# Shaping a minibinder for ribosomal protein eL18

A lone tryptophan sits in a helix of the target site, amid nonpolar side chains bordered by charged ones. The target is the large ribosomal subunit protein eL18 from Nitrososphaerota, and the binder is a helical miniprotein of 92 residues. Every structure and binding outcome described here is computed, not measured.

Target sequence: MPRNRPSQLRLRLVRKIRPYAKESRFWRRITEELRRSIRSKREVNVYKISRLTKAGDVVFVPGKVLGTGFISHPVTVGAFSFSKQAYNKITRAGGEALLLEEFMQRYPKGSNVRIIG

Starting binder sequence: MSEEEREAAEKKTMINAYPISMLAMLLTVEQMEEAARKMGNKKFQKKLAKLKQEIDKLSNALPKDSKETSRKKFKKLRKMYEGLEEEFEAMQ

A model of the two together, with the target as the first chain:
Amino acid sequence: MPRNRPSQLRLRLVRKIRPYAKESRFWRRITEELRRSIRSKREVNVYKISRLTKAGDVVFVPGKVLGTGFISHPVTVGAFSFSKQAYNKITRAGGEALLLEEFMQRYPKGSNVRIIG
Amino acid sequence: MSEEEREAAEKKTMINAYPISMLAMLLTVEQMEEAARKMGNKKFQKKLAKLKQEIDKLSNALPKDSKETSRKKFKKLRKMYEGLEEEFEAMQ
């Protein structure tokens, strides 16, 4: 992809985000992960979440959560999207699968939220 | 935190989340555009262009819209995006 022609829309969105990222280290980290993943898929399967978490943990995936593997303990997972299988496995384990807008309402500063990517 | 402080924090958070969510959508749309171009699927390319126009329109409207209007418009946008993402996955 030509680097010298980022869309005007992308540039405008980045400018709108920048002041808010300055006010929260967590959301600054999330916007940095977005910029870093422009050319790569950011997909995380439930088995990775299961391996890296314990019951009651709150995590954010800056990408899509996929349903491969198993998770048998409750984790609150925020992400940009979930496959149907991932959503079902997380909720059946007693956890929550939250899209960004709902996750941000519940954890506005992202305190004690770990990023898995 | 008082009820007024909670409501103000919720509005600020929702406004912050929408541009971040729209940027995440746009980055995925750009990946889908590249794949659609390689497949020669011009119809899908046009659908992605329309979604980008809707992202742009909502981005410009957010400072003016009420909290409820913003929520309604964003919900519609997300549904449009998810439909295109599903359609794209079915092509592969």

Each round makes one mutation in the current lead, the best design so far, and is judged against it.

## Round 1: N16→L

Q: Binder N16, in helix 1, rests against target Y20 and M104. What happens when it becomes leucine?

A: Computed binding goes up sharply, and this variant becomes the current lead. Leucine keeps both contacts and also reaches target A21 and W27. These surroundings are largely nonpolar, so they probably suit a hydrocarbon side chain better than an amide, which needs hydrogen bonding partners. Nearby, binder K12 trades its salt bridge with target E23 for contact with target M104 and a hydrogen bond to the backbone of target P108.

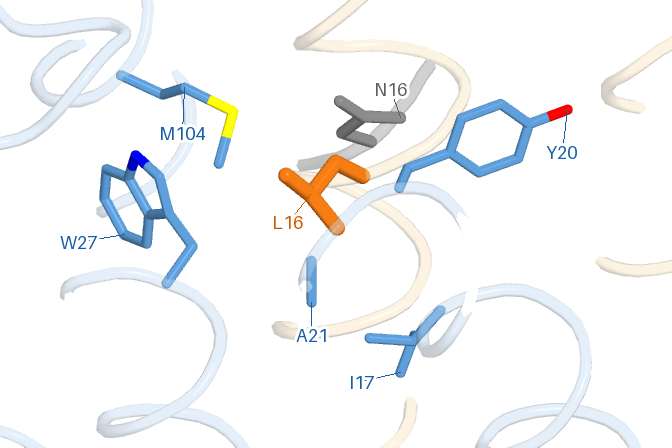
N16→L, with the old side chain in gray, the new one in orange, and target I17, Y20, A21, W27 and M104 in blue. Each close-up shows one of several predicted models, with close polar atoms joined by dashes; the text counts only contacts that most of the models share.

## Round 2: Q31→F

Q: Further along helix 1, binder Q31 forms a hydrogen bond with the backbone of target I38. How does phenylalanine fare here?

A: Predicted binding is about the same, so the current lead stays. The ring cannot make that bond and finds no steady partner on the target, which suggests that the bond contributes little.

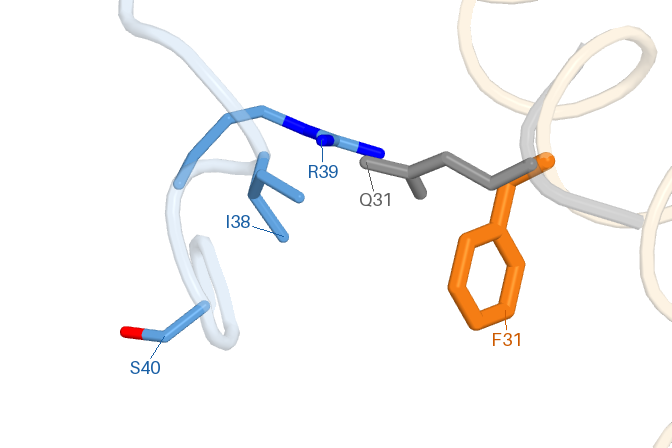
Q31→F beside target I38, R39 and S40.

## Round 3: A17→K

Q: Binder A17, in helix 1, lies against target E101 and M104. What does lysine do in its place?

A: The mutation is expected to reduce affinity and is dropped. Lysine touches the same residues without forming a salt bridge to target E101, and binder K12 loses its contacts with target M104 and P108. A long side chain may be hard to accommodate here, even beside an opposite charge.

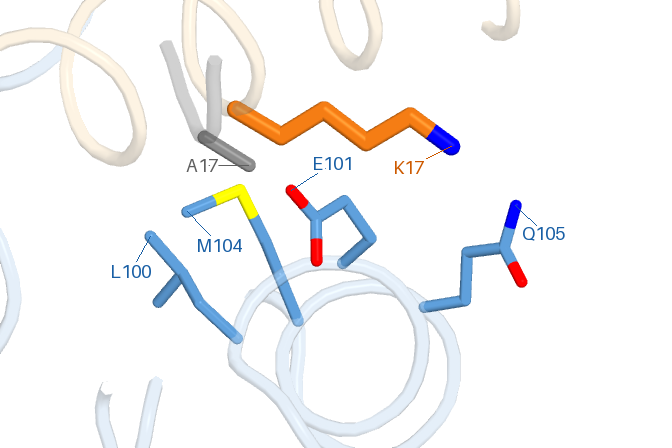
A17→K with target L100, E101, M104 and Q105.

## Round 4: D56→E

Q: In helix 2, binder D56 touches target L9 and forms a salt bridge with target R12. Does lengthening it to glutamate matter?

A: Computed binding holds level, and the current lead keeps aspartate. Glutamate preserves both interactions, so the position appears to have room for an extra methylene group without profiting from it.

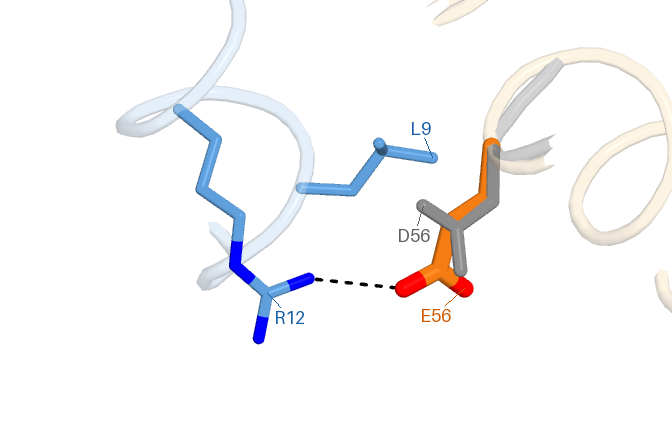
D56→E next to target L9 and R12.

## Round 5: D56→A

Q: What if binder D56, with its contact to target L9 and its salt bridge to target R12, is trimmed to alanine?

A: The mutation is computed to be neutral and is not kept. Alanine still touches target L9, but the salt bridge is gone. That pairing seems dispensable, perhaps because water competes well for charged groups at a protein surface.

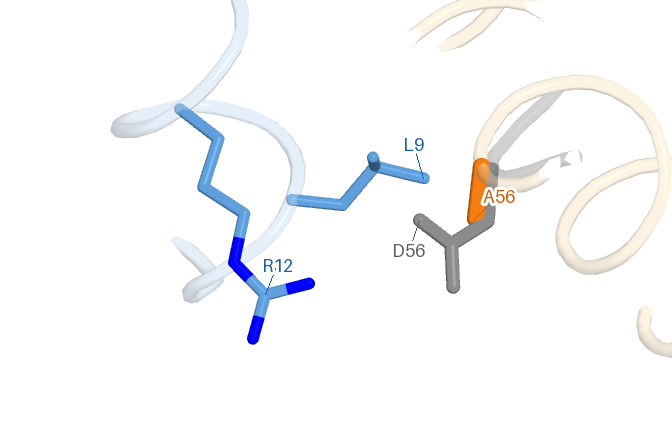
D56→A with target L9 and R12.

## Round 6: L16→F

Q: Binder L16 sits among target Y20, A21, W27 and M104. How does an aromatic ring compare?

A: Expected affinity is essentially unchanged, and leucine stays. Of those partners, phenylalanine retains only target Y20. The contacts alone do not explain the tie, though packing between two rings might make up for what is lost.

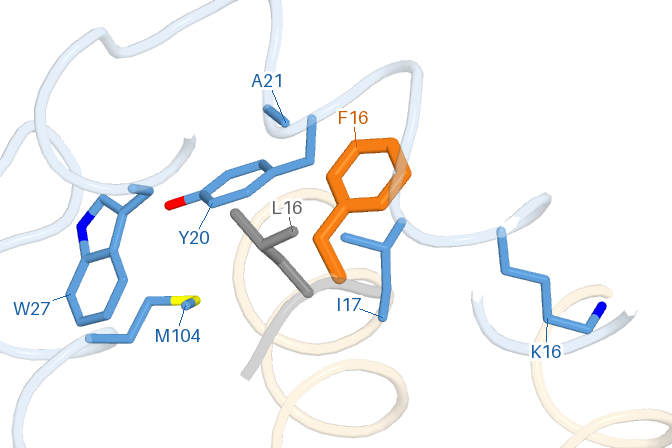
L16→F among target K16, I17, Y20, A21, W27 and M104.

## Round 7: A24→P

Q: Binder A24, within helix 1, meets target L34 and F80. What follows from placing proline there?

A: This is computed to be strongly unfavorable, and alanine stays. The variant cannot be placed on the target with confidence, so its contacts are unknown. Proline lacks the backbone amide hydrogen used within a helix, and it probably distorts the segment that carries most of the interface.

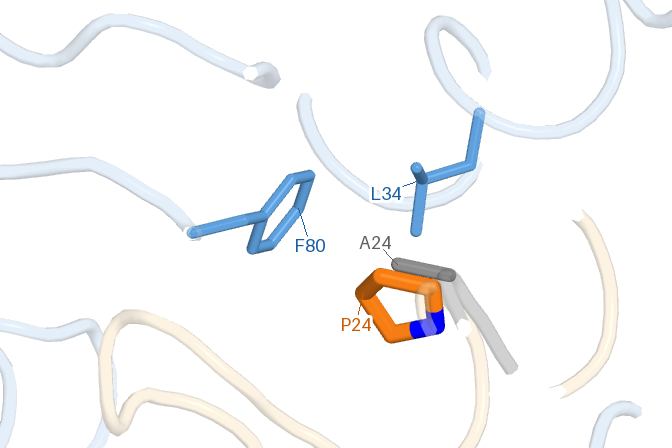
A24→P, with the variant laid onto the earlier design's pose, near target L34 and F80.

## Round 8: A17→M

Q: How does methionine, long but uncharged, fare in place of binder A17 against target E101 and M104?

A: Computed binding goes down, so the current lead is unchanged. Methionine adds target L100 to those contacts, but binder Y18 parts from target E101, and binder K12 from target M104 and P108. Since lysine also does worse than alanine, bulk is a likelier cause than charge.

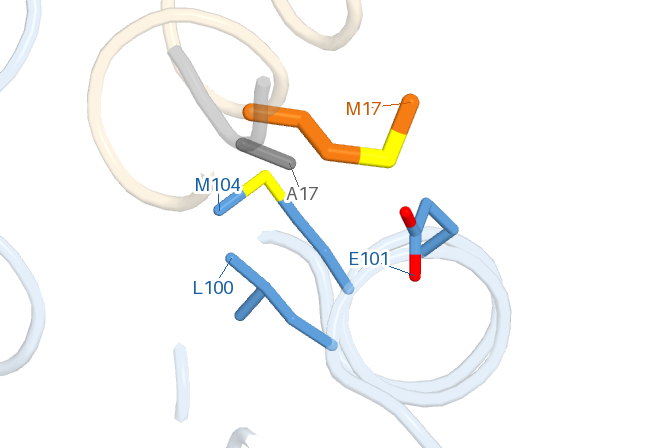
A17→M beside target L100, E101 and M104.

## Round 9: E34→Q

Q: Binder E34, in helix 1, forms a salt bridge with target R3. What is the effect of replacing the acid with an amide?

A: No real change in affinity is expected, and the mutation is set aside. Glutamine makes no lasting contact with the target. Target R3 lies near the chain's end, where flexibility may limit the value of a salt bridge.

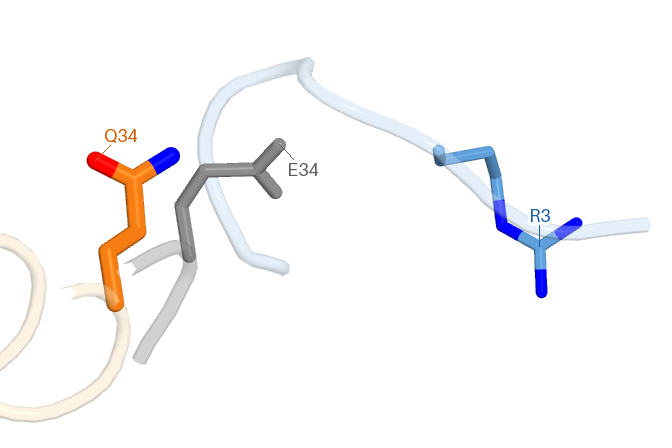
E34→Q with target R3.

## Round 10: F74→I

Q: From helix 3, binder F74 leans on target E101. What happens with the smaller, branched isoleucine?

A: Predicted binding stays about where it is, and phenylalanine is retained. Isoleucine has no steady target contact, and binder R78 loses a hydrogen bond to the backbone of target F80. Either these interactions matter little, or gains elsewhere, such as a hydrogen bond from binder T13 to target Q105, offset them.

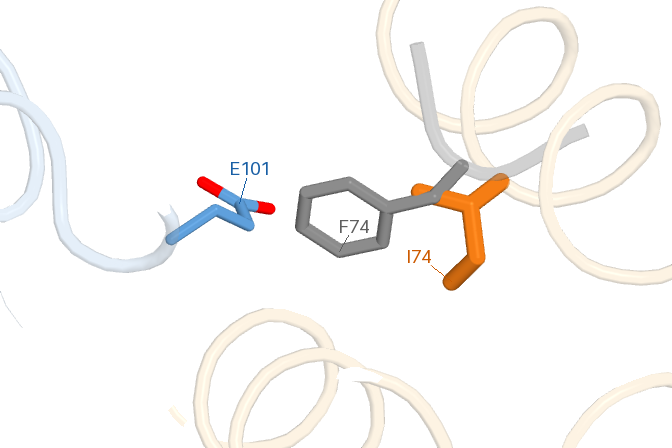
F74→I near target E101.

## Round 11: L16→E

Q: Binder L16 contacts target Y20, A21, W27 and M104. How does this patch respond to glutamate?

A: The mutation is expected to reduce affinity greatly, and leucine remains. Glutamate touches target Y20 and M104 but not A21 or W27, and it lies close to the likewise negative target E23. Repulsion and the cost of bringing a charge into a nonpolar patch probably both contribute. This fits a preference for leucine or phenylalanine over polar residues here.

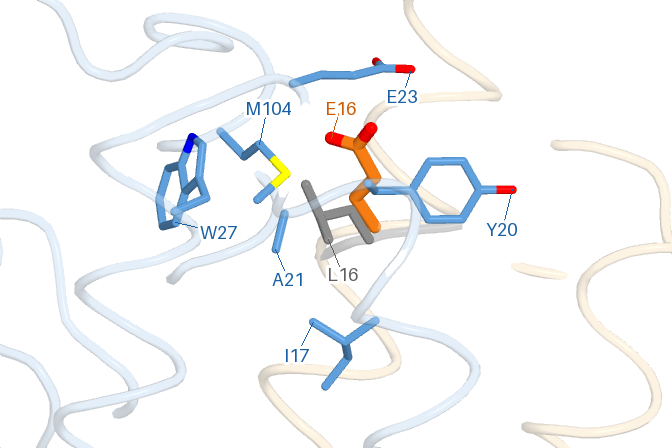
L16→E among target I17, Y20, A21, E23, W27 and M104.

## Round 12: S59→N

Q: Binder S59, in helix 2, makes a backbone hydrogen bond to target K16. Does asparagine make a difference?

A: Computed binding is much the same, so serine stays. Asparagine keeps the bond, as is plausible for a backbone interaction, and also settles against target L13 and K16. Extra contact made by a polar side chain seems to bring little net benefit here.

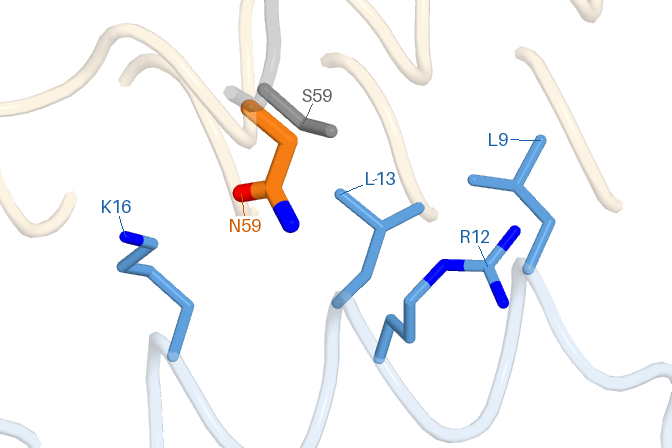
S59→N with target L9, R12, L13 and K16.

## Round 13: Q31→D

Q: What if binder Q31, the hydrogen bonding partner of the target I38 backbone, becomes a negatively charged aspartate?

A: The result is computed to be neutral, and the current lead stands. Aspartate touches target R39 and forms a salt bridge with target R42. The charge suits this basic stretch, yet amide, ring and acid all fare alike, suggesting that the position bears little of the load.

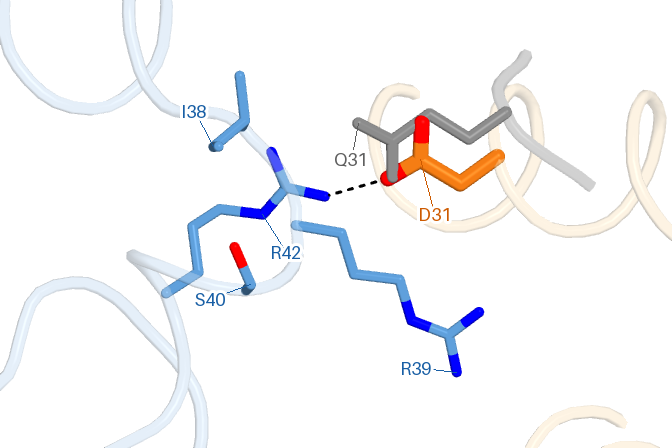
Q31→D beside target I38, R39, S40 and R42.

## Round 14: D56→H

Q: Binder D56 lies against target L9 and pairs with target R12. How does histidine fare there?

A: It is computed to be unfavorable and is not carried forward. Histidine keeps the contact with target L9 but loses the salt bridge, while binder K12 comes away from target M104. Alanine gives up the same bridge at no predicted cost, so that loss alone is not the explanation. The rigid ring may fit poorly beside the arginine, though the contacts do not establish this.

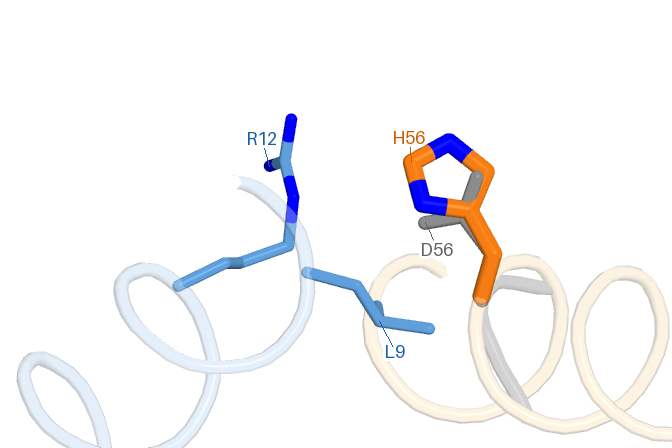
D56→H next to target L9 and R12.

## Round 15: I20→K

Q: Binder I20, midway along helix 1, nestles against target I17, F80 and L100. What does a switch to lysine do?

A: Computed binding goes down steeply, and isoleucine stays. The prediction yields no reliable arrangement of the complex from which to read contacts. Lysine would probably have to bury its charge among nonpolar residues, shedding water with nothing to compensate.

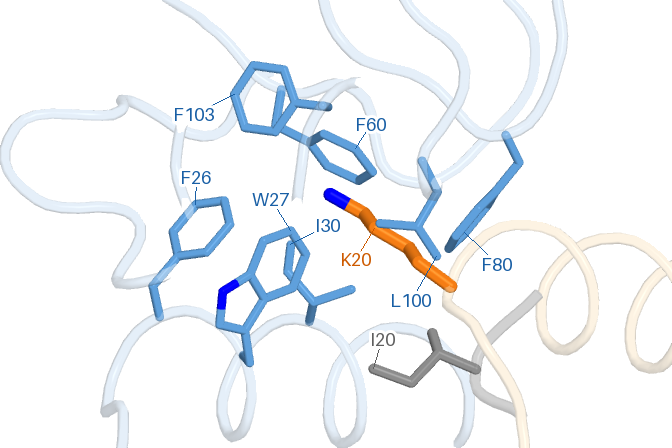
I20→K, with the variant laid onto the earlier design's pose, among target F26, W27, I30, F60, F80, L100 and F103.

## Round 16: I20→M

Q: How does flexible, nonpolar methionine compare with binder I20 against target I17, F80 and L100?

A: Expected affinity is about equal, so the current lead is retained. Methionine keeps target I17 and L100 and exchanges target F80 for W27 and M104. Meanwhile, binder L16 loses target W27, and binder A24 and L27 lose target L34. The pocket appears to accept another hydrophobic shape by redistributing contacts.

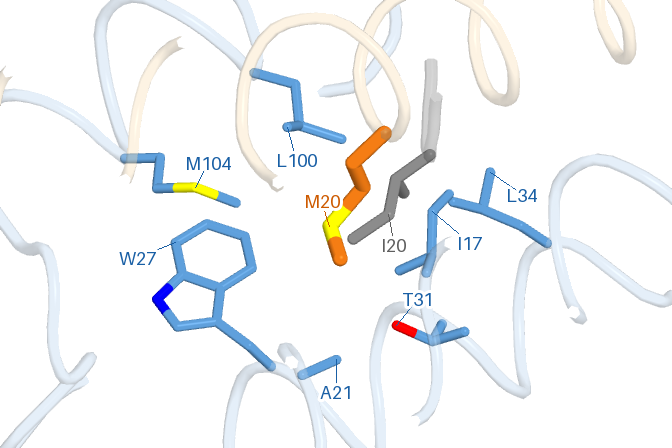
I20→M among target I17, A21, W27, T31, L34, L100 and M104.

## Round 17: P19→L

Q: Binder P19, in helix 1, touches target I17. What happens when leucine replaces it?

A: The mutation is expected to enhance affinity, and the variant becomes the current lead. Leucine spans target K16, I17 and Y20. Binder I20 shifts from target F80 to W27, binder L23 gains target L13, and binder K12 leaves target M104 and P108 for Y20. Broader nonpolar packing and a more regular helix are both plausible reasons, and this mutation cannot separate them.

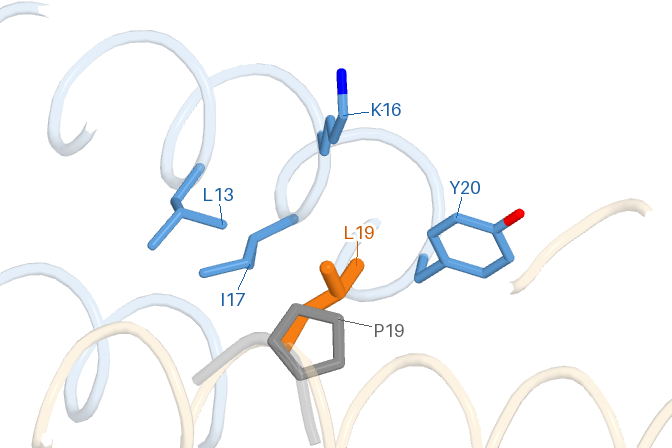
P19→L with target L13, K16, I17 and Y20.

## The final design

The best design overall carries N16→L and P19→L. Its computed binding is far above that of the starting binder, and its interface is predicted with confidence.

Final binder sequence: MSEEEREAAEKKTMILAYLISMLAMLLTVEQMEEAARKMGNKKFQKKLAKLKQEIDKLSNALPKDSKETSRKKFKKLRKMYEGLEEEFEAMQ

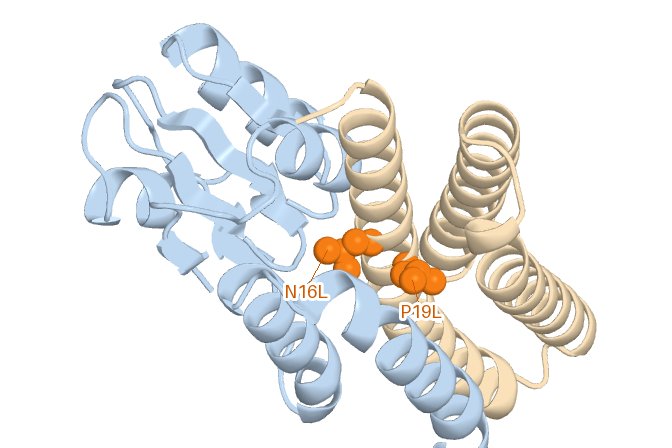
The whole final complex, with the target in pale blue, the binder in pale orange, and the side chains changed by N16→L and P19→L as orange spheres.

## What this target wants from a binder

The predictions favor an unbroken helix with a hydrophobic face, centered on binder positions 16, 19 and 20. Position 16 calls for a sizable nonpolar residue: leucine reaches target Y20, A21, W27 and M104, and phenylalanine does about as well. At position 19, leucine is preferred to proline against target K16, I17 and Y20. Position 20 accepts isoleucine or methionine against target I17 and L100. Binder L23, L26 and L27 extend this face in the model, though no round tests them.

Alanine is the favored residue among those tried at binder positions 17 and 24. Around the edges, the substitutions tried at binder positions 31, 34, 59 and 74 leave computed binding level, and neither adding a salt bridge at 31 nor removing one at 34 or 56 is enough to move it.

The predictions argue against polar or charged side chains at binder position 16, lysine at 20, long side chains at 17, histidine at 56, and proline in the middle of the binding helix.